The target is a bacterial protein with a Phage-Barnase-EndoU-ColicinE5/D-RelE like nuclease 2 domain: MKTERNILKMKKWTVQDRYGNMIYMTEERWNHILESRPELEPFLDEFLETIRTGRRRQDALIPNEYRYYKQFDELLPDNNHLVTVVIFKTRVDDAGNYVRNNFVVTGWAKSIILKR

The starting binder is a nanobody: DVQLVESGGGLVQPGGSLRLSCAASGRTSSRNAMGWFRQAPGKEREFVVAINYRGSIQDAVSLEGRFTISRDNAKNTVYLQINSLRPEDTAVYYCASSPNPGIRSLETKPKEAYWGQGTLVTVSS

A model of the two together, with the target as the first chain:
């Protein structure tokens, strides 16, 4: 878990999901995702939108981990969804208060075959 | 064609707060990414923060969470709340609007942006 000042000094993007949770992704984390999945580089806005309006499922084994899913009409030739993994935690701020610390861990594109 | 009008600058003491506003008018789209830059005396203009029309935010590394951007799409207006002001925050603050909706457009292509005239923020006792 990163300290309050370490997180505040990092270049990052922040979104609010449909449940009111504030969730951030650091540039370091985005670059890590791109190391494995460089084809996602043009789709940062869609990646963030997946968190903002996508549906989510709690991980079966890790209770504070959620996967966000969203379909996009124009994404990649073989993939029609983005998946974003978010961890929900708490941290202590500079004033000693417990605050939410919800952050992106990873993500990818996938193909989901849509039934009629 | 696009006019950006900043307001809310002024003189404040260290530790104080200010709320800056920027209203866009003319041939603008509510889907443009909007944001703030600042220029301190003797320094280059630097990116501060941006928000896209859906509400996603890009923060610059130097802000330490003291700056909060928000947007009213119906009014084509963005706001910058600046808290815990320090003397090094003294600068002219410029509103900018990108012709593109992408969250990174203002930071990566500032020469393509529309700019306001700036509003001076002075942090001094």
């Amino acid at each position: 878990m990163k300290t309050e000042r370490n997180i505040l000094k990092m270049k990052k993007w922040t979104v609010q999901d449909r449940y009111g949770n504030m969730i951030y992704m650091t540039e370091e984390r985005w670059n890590h995702i791109l190391e494995s999945r460089p084809e996602l580089e043009p789709f940062l806005d869609e990646f963030l939108e997946t968190i903002r309006t996508g549906r989510r499922r709690q991980d079966a084994l890790i209770p504070n981990e959620y996967r966000y899913y969203k379909q996009f009409d124009e994404l990649l030739p073989d993939n029609n969804h983005l998946v974003t993994v978010v961890i929900f935690k708490t941290r202590v701020d500079d004033a000693g208060n417990y605050v939410r610390n919800n952050f992106v861990v990873t993500g990818w594109a996938k193909s989901i075959i849509l039934k009629r | 064609d696009v006019q950006l009008v900043e307001s809310g600058g002024g003189l404040v003491q260290p530790g104080g707060s200010l709320r800056l506003s920027c209203a866009a008018s003319g041939r603008t789209s509510s889907r443009n990414a909007m944001g703030w830059f600042r220029q301190a005396p003797g320094k280059e203009r630097e990116f501060v923060v941006a928000i896209n029309y859906r509400g996603s935010i890009q923060d610059a590394v130097s802000l330490e969470g003291r700056f909060t951007i928000s947007r009213d799409n119906a009014k084509n207006t963005v706001y910058l709340q600046i808290n815990s002001l320090r003397p090094e925050d003294t600068a002219v603050y410029y509103c900018a609007s990108s012709p593109n909706p992408g969250i990174r457009s203002l930071e990566t292509k500032p020469k393509e942006a529309y700019w306001g005239q700036g509003t001076l923020v002075t942090v001094s006792s």

The site has two parts. A target strand, Lys11 to Val15, runs alongside the nanobody's CDR2. Next to it, a largely helical stretch offers Leu44, Leu48 and the acidic Glu41, Asp45, Glu46 and Glu49, and meets both CDR2 and CDR3. Numbering is sequential along each chain, without an antibody scheme.

All structures here, and all verdicts on whether a change helps or harms binding, are computed rather than measured. Each round modifies the best design so far, called the parent.

Round 1 is Asn52Arg in CDR2, where the asparagine only grazes the target's Asp45. The variant is predicted to bind far worse and cannot be placed reliably on the target. A positive charge seems a natural partner for Asp45, but there may be no room for so long a side chain.

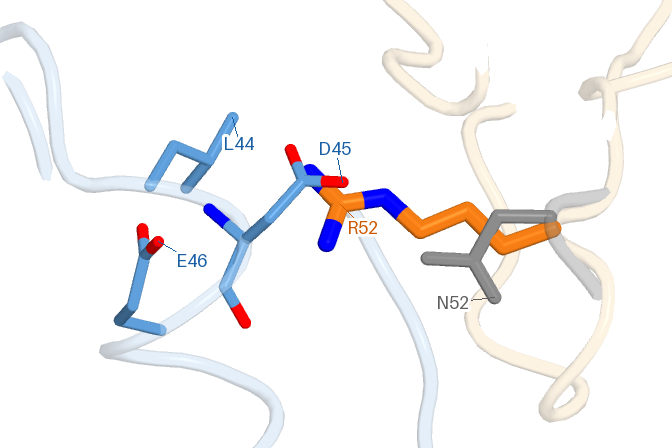
Asn52Arg overlaid on the parent's pose near Leu44, Asp45 and Glu46, with the old side chain gray, the new one orange and target residues blue. Only one of the repeated predictions is pictured each time, with dashes for its possible hydrogen bonds; only those that persist from model to model count as bonds in the text.

Round 2 tries Arg54Lys. This CDR2 arginine forms a salt bridge with the target's Glu49 and lies against its Arg52, hydrogen bonding through the backbone despite their like charges. Predicted binding is worse, and the pose is uncertain. Lysine keeps the charge, so arginine's reach and flat, branched tip probably matter too.

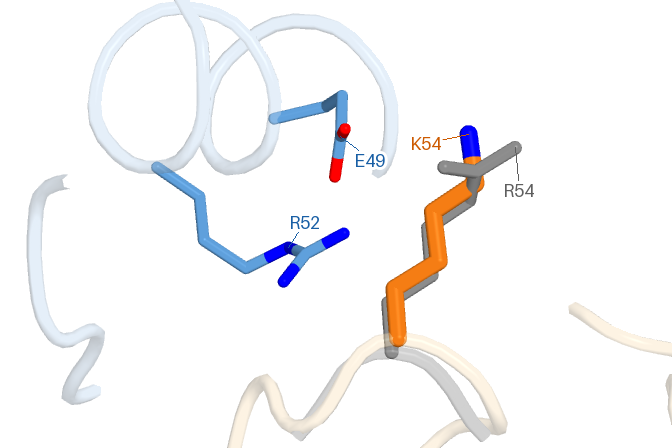
Arg54Lys beside the target's Glu49 and Arg52.

Round 3 combines Ser56Ile and Ile103Ala. Ser56 in CDR2 brushes the target's Thr14, Val15 and Leu48. Ile103 in CDR3 nestles against the target's Trp13, Leu44 and Asp45, with a backbone hydrogen bond to Asp45. The pair is predicted to bind worse, with no dependable pose. Alanine may leave a hydrophobic gap, or the added isoleucine may crowd the strand.

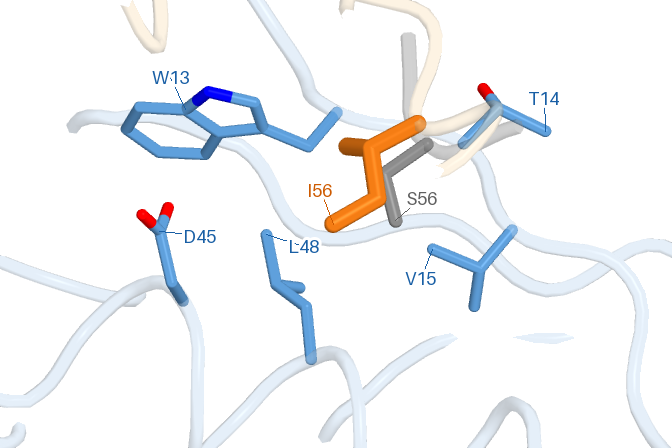
Ser56Ile among the target's Thr14, Val15 and Leu48.

In round 4, Arg104Tyr replaces a CDR3 arginine that rests on the target's Leu44 and holds Glu41 by a salt bridge and a hydrogen bond to its backbone. The prediction is much worse binding, without a settled pose. A neutral, stiff ring probably cannot stand in for a flexible, positive side chain here.

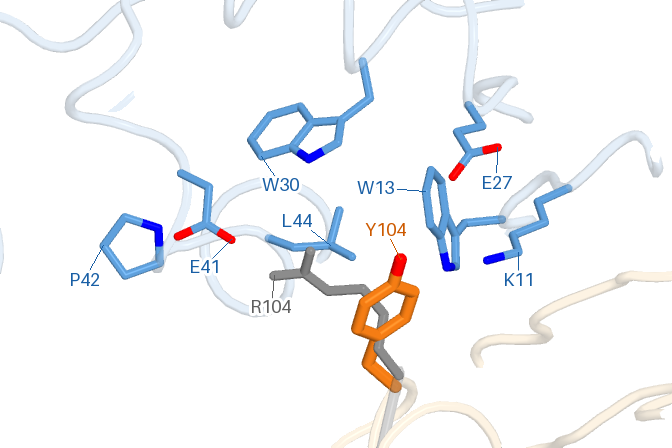
Arg104Tyr near the target's Trp30, Glu41 and Leu44.

Round 5 pairs Arg54Leu with Ile103Ser, changing the partner of the target's Glu49 and the residue against its Trp13 and Leu44. This design is predicted to bind worse, and its placement is unclear. It gives up both a charge and a hydrophobic side chain, and either loss could be responsible.

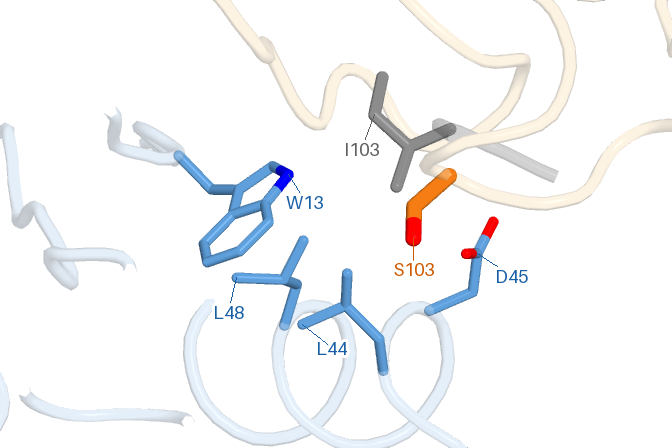
Ile103Ser overlaid on the parent's pose near the target's Trp13, Leu44 and Asp45.

Round 6 brings Asp59Asn and Arg104Lys. Asp59 in CDR2 meets the target's Lys12 with a backbone-to-backbone hydrogen bond and a salt bridge, while Arg104 pairs with the target's Glu41. Mild as they look, together they are predicted to bind far worse, and no clear pose emerges. Asparagine drops a charge and lysine has fewer ways to hydrogen bond, but the effects cannot be separated.

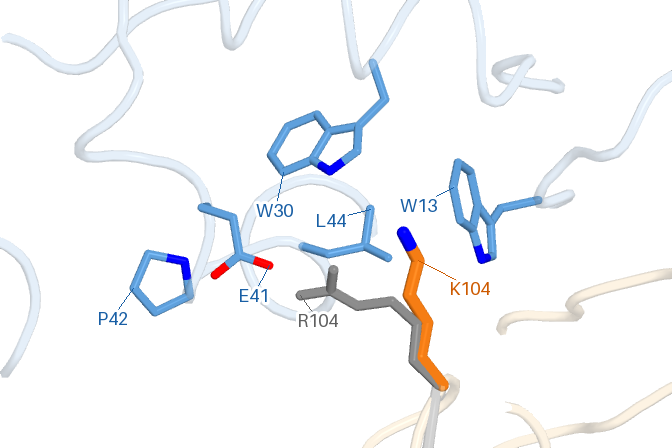
Arg104Lys overlaid on the parent's pose near the target's Glu41, Pro42 and Leu44.

Round 7 tests Ile103His alone, at the contact with the target's Trp13, Leu44 and Asp45. Predicted binding falls sharply, leaving the pose in doubt. A flat, polar ring is probably a poor fit for this greasy patch.

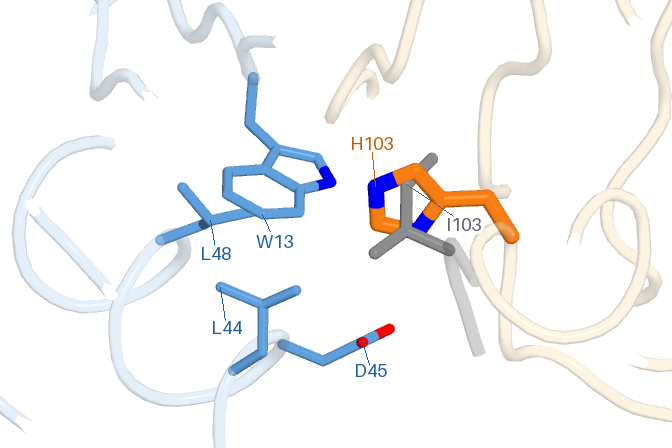
Ile103His overlaid on the parent's pose near the target's Trp13, Leu44 and Leu48.

Round 8, Asp59Arg, reverses the charge that pairs with the target's Lys12. The variant is predicted to bind far worse and finds no convincing position. An attraction has likely become a repulsion. The starting design is still the parent.

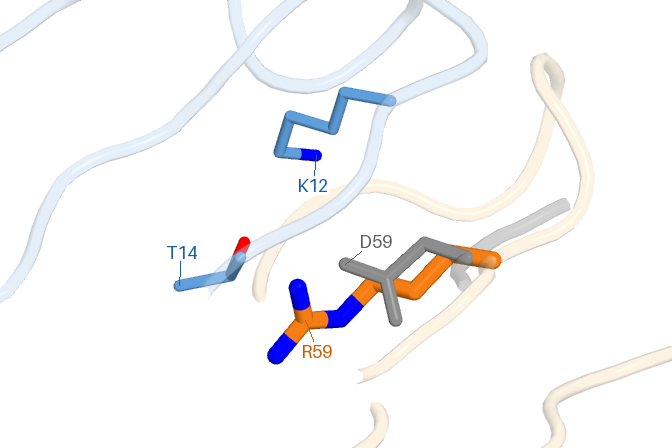
Asp59Arg overlaid on the parent's pose near the target's Lys12 and Thr14.

Round 9 makes Gln58Ala and Lys109Glu. Gln58 in CDR2 leans on the target's Trp13 and hydrogen bonds to it, while Lys109 in CDR3 has no lasting target contact. The result is predicted to bind far better and becomes the parent.

Ala58 still touches Trp13, without the hydrogen bond, and Glu109 stays clear of the target. Binder Phe47 now meets target Lys11, Asp59 presses against Lys12, and Val61 gains a backbone hydrogen bond with Met10. Contacts with the target's Lys9 go, as does Arg54's backbone bond to Arg52. A smaller residue at 58 may let the strands settle together, though the charge reversal at 109 could also contribute.

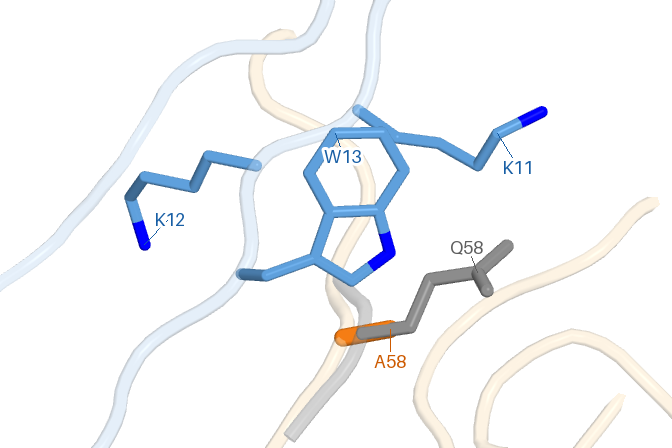
Gln58Ala beside the target's Lys11, Lys12 and Trp13.

Round 10 is Ile103Val, trimming one carbon from the side chain against the target's Trp13 and Leu44. It is predicted to bind much worse, with no trustworthy pose. Hydrophobicity alone seems insufficient, and isoleucine's extra length may be needed to fill the space.

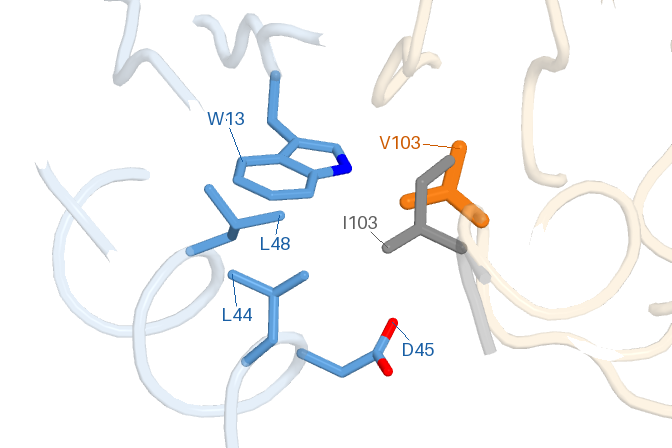
Ile103Val overlaid on the parent's pose near the target's Trp13, Leu44 and Leu48.

In round 11, Gly55Ser adds a side chain to a CDR2 residue that only skims the target's Thr14. Binding is predicted to be far worse. Serine touches Thr14 just as lightly, but the contacts recently gained by binder Phe47, Asp59 and Val61 disappear. The loop may need a backbone shape that glycine adopts most easily.

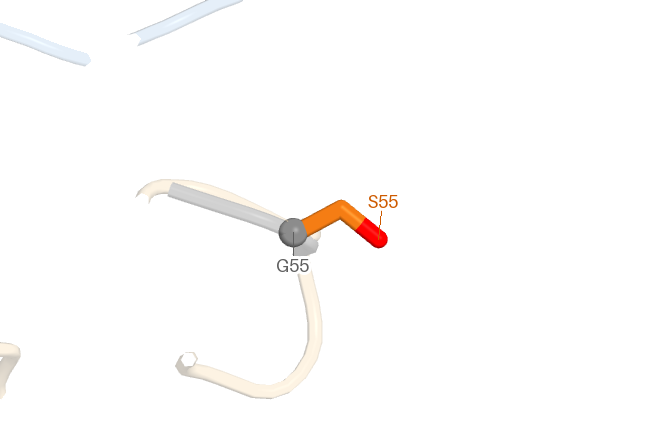
Gly55Ser, with no target residue close enough to be drawn.

Round 12 combines Ala58Gln and Ile103Val, both at residues touching the target's Trp13. The design is predicted to bind far worse. Gln58 recovers its hydrogen bond, but the same Phe47, Asp59 and Val61 contacts vanish. Val103 holds on to the target's Asp45 without reaching Trp13 or Leu44. Valine alone was already costly, so this says little about glutamine.

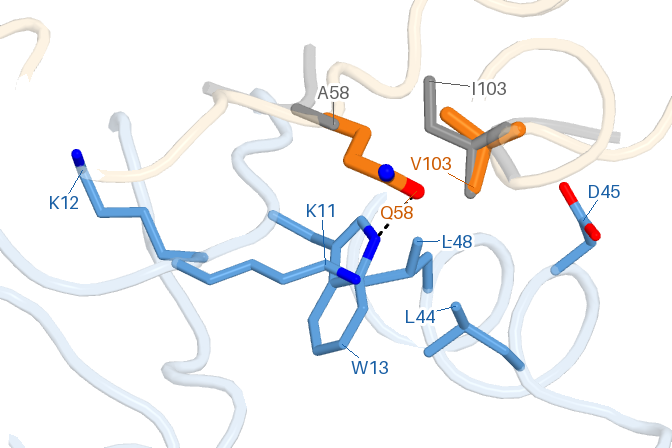
Ala58Gln and Ile103Val around the target's Lys12, Trp13, Leu44 and Asp45.

Round 13 tries Ile57Thr, at a CDR2 residue whose backbone hydrogen bonds to that of the target's Thr14. The substitution is predicted to bind better and is carried forward. The backbone bond remains, while binder Ser62 loses its contacts with target Leu8, so the contacts do not explain the gain. Threonine may simply keep a strand-friendly branched shape while being more comfortable in water.

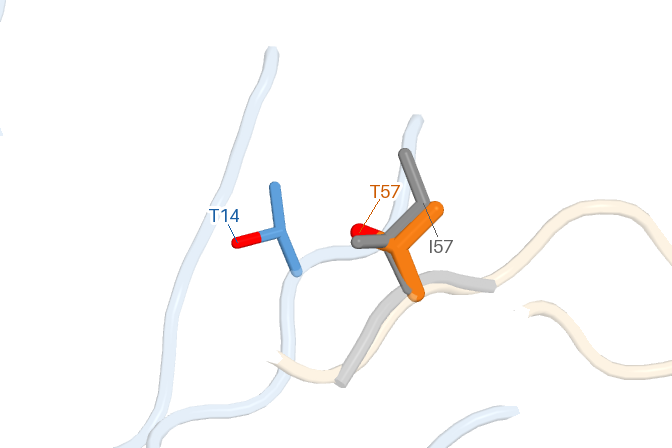
Ile57Thr beside the target's Thr14.

Round 14 tests Ile103Ser by itself, against the target's Trp13, Leu44 and Asp45. Predicted binding is far worse, and the pose is unresolved. Small, polar serine presumably leaves the hydrophobic patch uncovered.

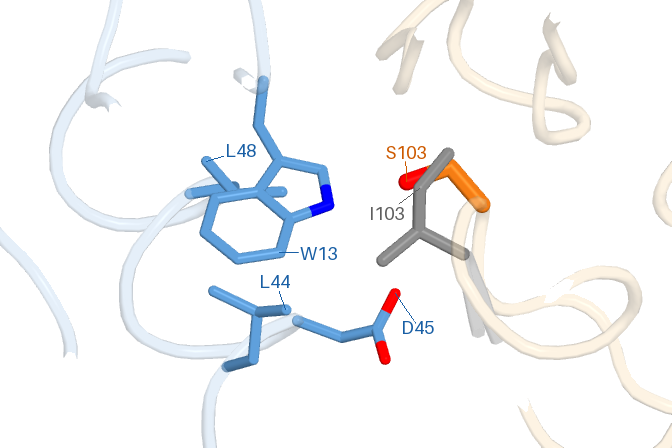
Ile103Ser overlaid on the parent's pose near the target's Trp13, Leu44 and Asp45.

Round 15, Thr57Val, swaps a hydroxyl for a methyl group opposite the target's Thr14. The variant is predicted to bind much worse. Its backbone bond survives, but a hydrogen bond that the parent makes from binder Asn52 to target Asp45 is lost. Since threonine outdoes both isoleucine and the similarly sized valine, its hydroxyl is the likely advantage.

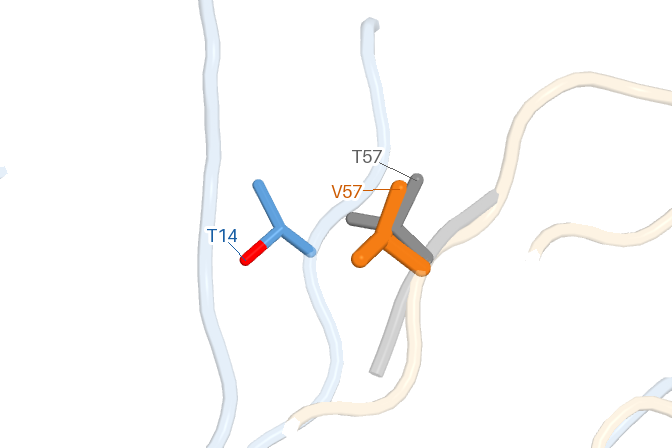
Thr57Val beside the target's Thr14.

Round 16 makes Ile103Phe and Arg104Leu, changing the neighbors that cover the target's Trp13 and Leu44 and grip its Asp45 and Glu41. The prediction is far worse binding. The pose shifts, with Phe103 meeting Trp13 and Leu48 and Leu104 hardly reaching Leu44. The bonds these positions made to Asp45 and Glu41 are gone, perhaps through added bulk, lost charge or both.

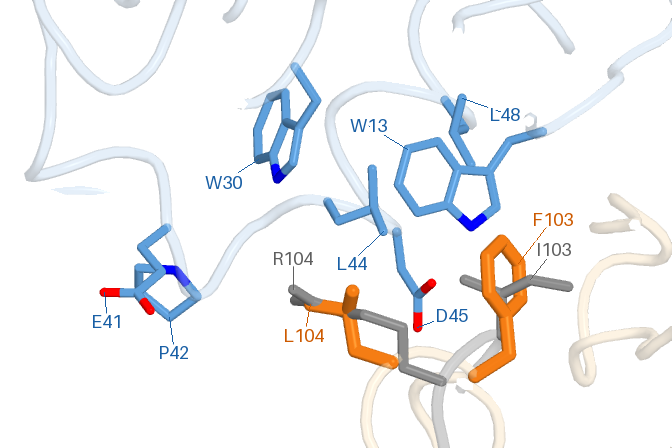
Ile103Phe and Arg104Leu near the target's Trp13, Glu41, Leu44 and Leu48.

Round 17 is Arg104Phe, again replacing the partner of the target's Glu41 and Leu44. It is predicted to bind far worse, with no reliable placement. As with tyrosine, an uncharged ring seems ill suited to this acidic edge.

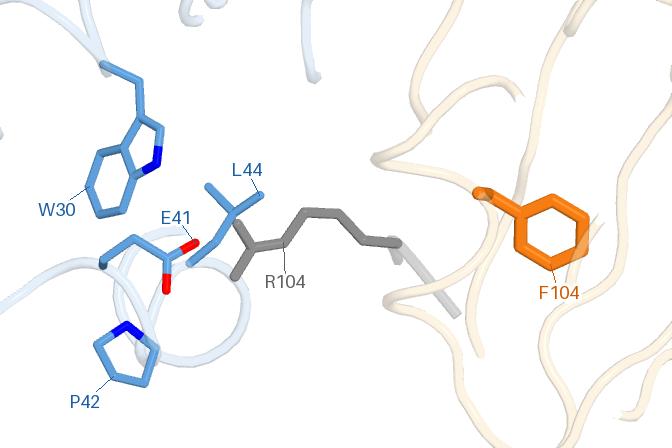
Arg104Phe overlaid on the parent's pose near the target's Trp30, Glu41 and Leu44.

Round 18 introduces Gly102Arg in CDR3, where the glycine makes only a glancing contact with the target's Asp45. It is predicted to bind better and is kept. Arg102 lies along Asp45, forms salt bridges with Asp45 and Glu46, and hydrogen bonds to the target's Pro42 backbone, although binder Glu107 no longer nestles against target Lys11. Unlike position 52, this spot apparently lets an arginine reach the acidic helix.

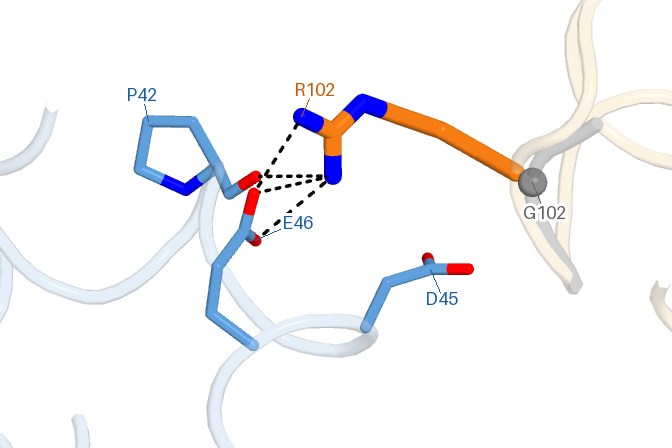
Gly102Arg beside the target's Pro42, Asp45 and Glu46.

The best design overall carries Ile57Thr, Gln58Ala, Gly102Arg and Lys109Glu. It has a confidently modelled interface and is predicted to bind far better than the start: DVQLVESGGGLVQPGGSLRLSCAASGRTSSRNAMGWFRQAPGKEREFVVAINYRGSTADAVSLEGRFTISRDNAKNTVYLQINSLRPEDTAVYYCASSPNPRIRSLETEPKEAYWGQGTLVTVSS

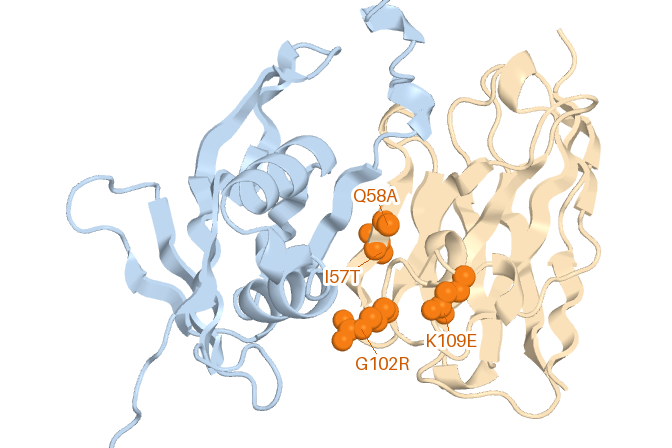
The final complex, with the target pale blue, the binder pale orange and the side chains that differ from the start as orange spheres.

Along the target's strand, the predictions favor backbone pairing from binder positions 57, 59 and 61, supported by Phe47 against the target's Lys11. They prefer polar threonine at 57 and glycine at 55, with acidic Asp59 and Glu107 facing the target's Lys12 and Lys11. Alanine at 58 suits the target's Trp13, though its gain is seen only together with Glu109.

On the helical side, they favor isoleucine at binder position 103 against the target's Trp13 and Leu44, a compact asparagine at 52, and arginines at 54 for Glu49 and at 102 for Asp45 and Glu46. Arginine is also preferred at 104, although in the final model it rests on Trp13 and Leu44 without its earlier bridge to Glu41. The changes to avoid are shrinking Ile103 or making it polar, putting aromatic rings at 104, trading Arg54 for lysine, and placing arginine at 52 or 59.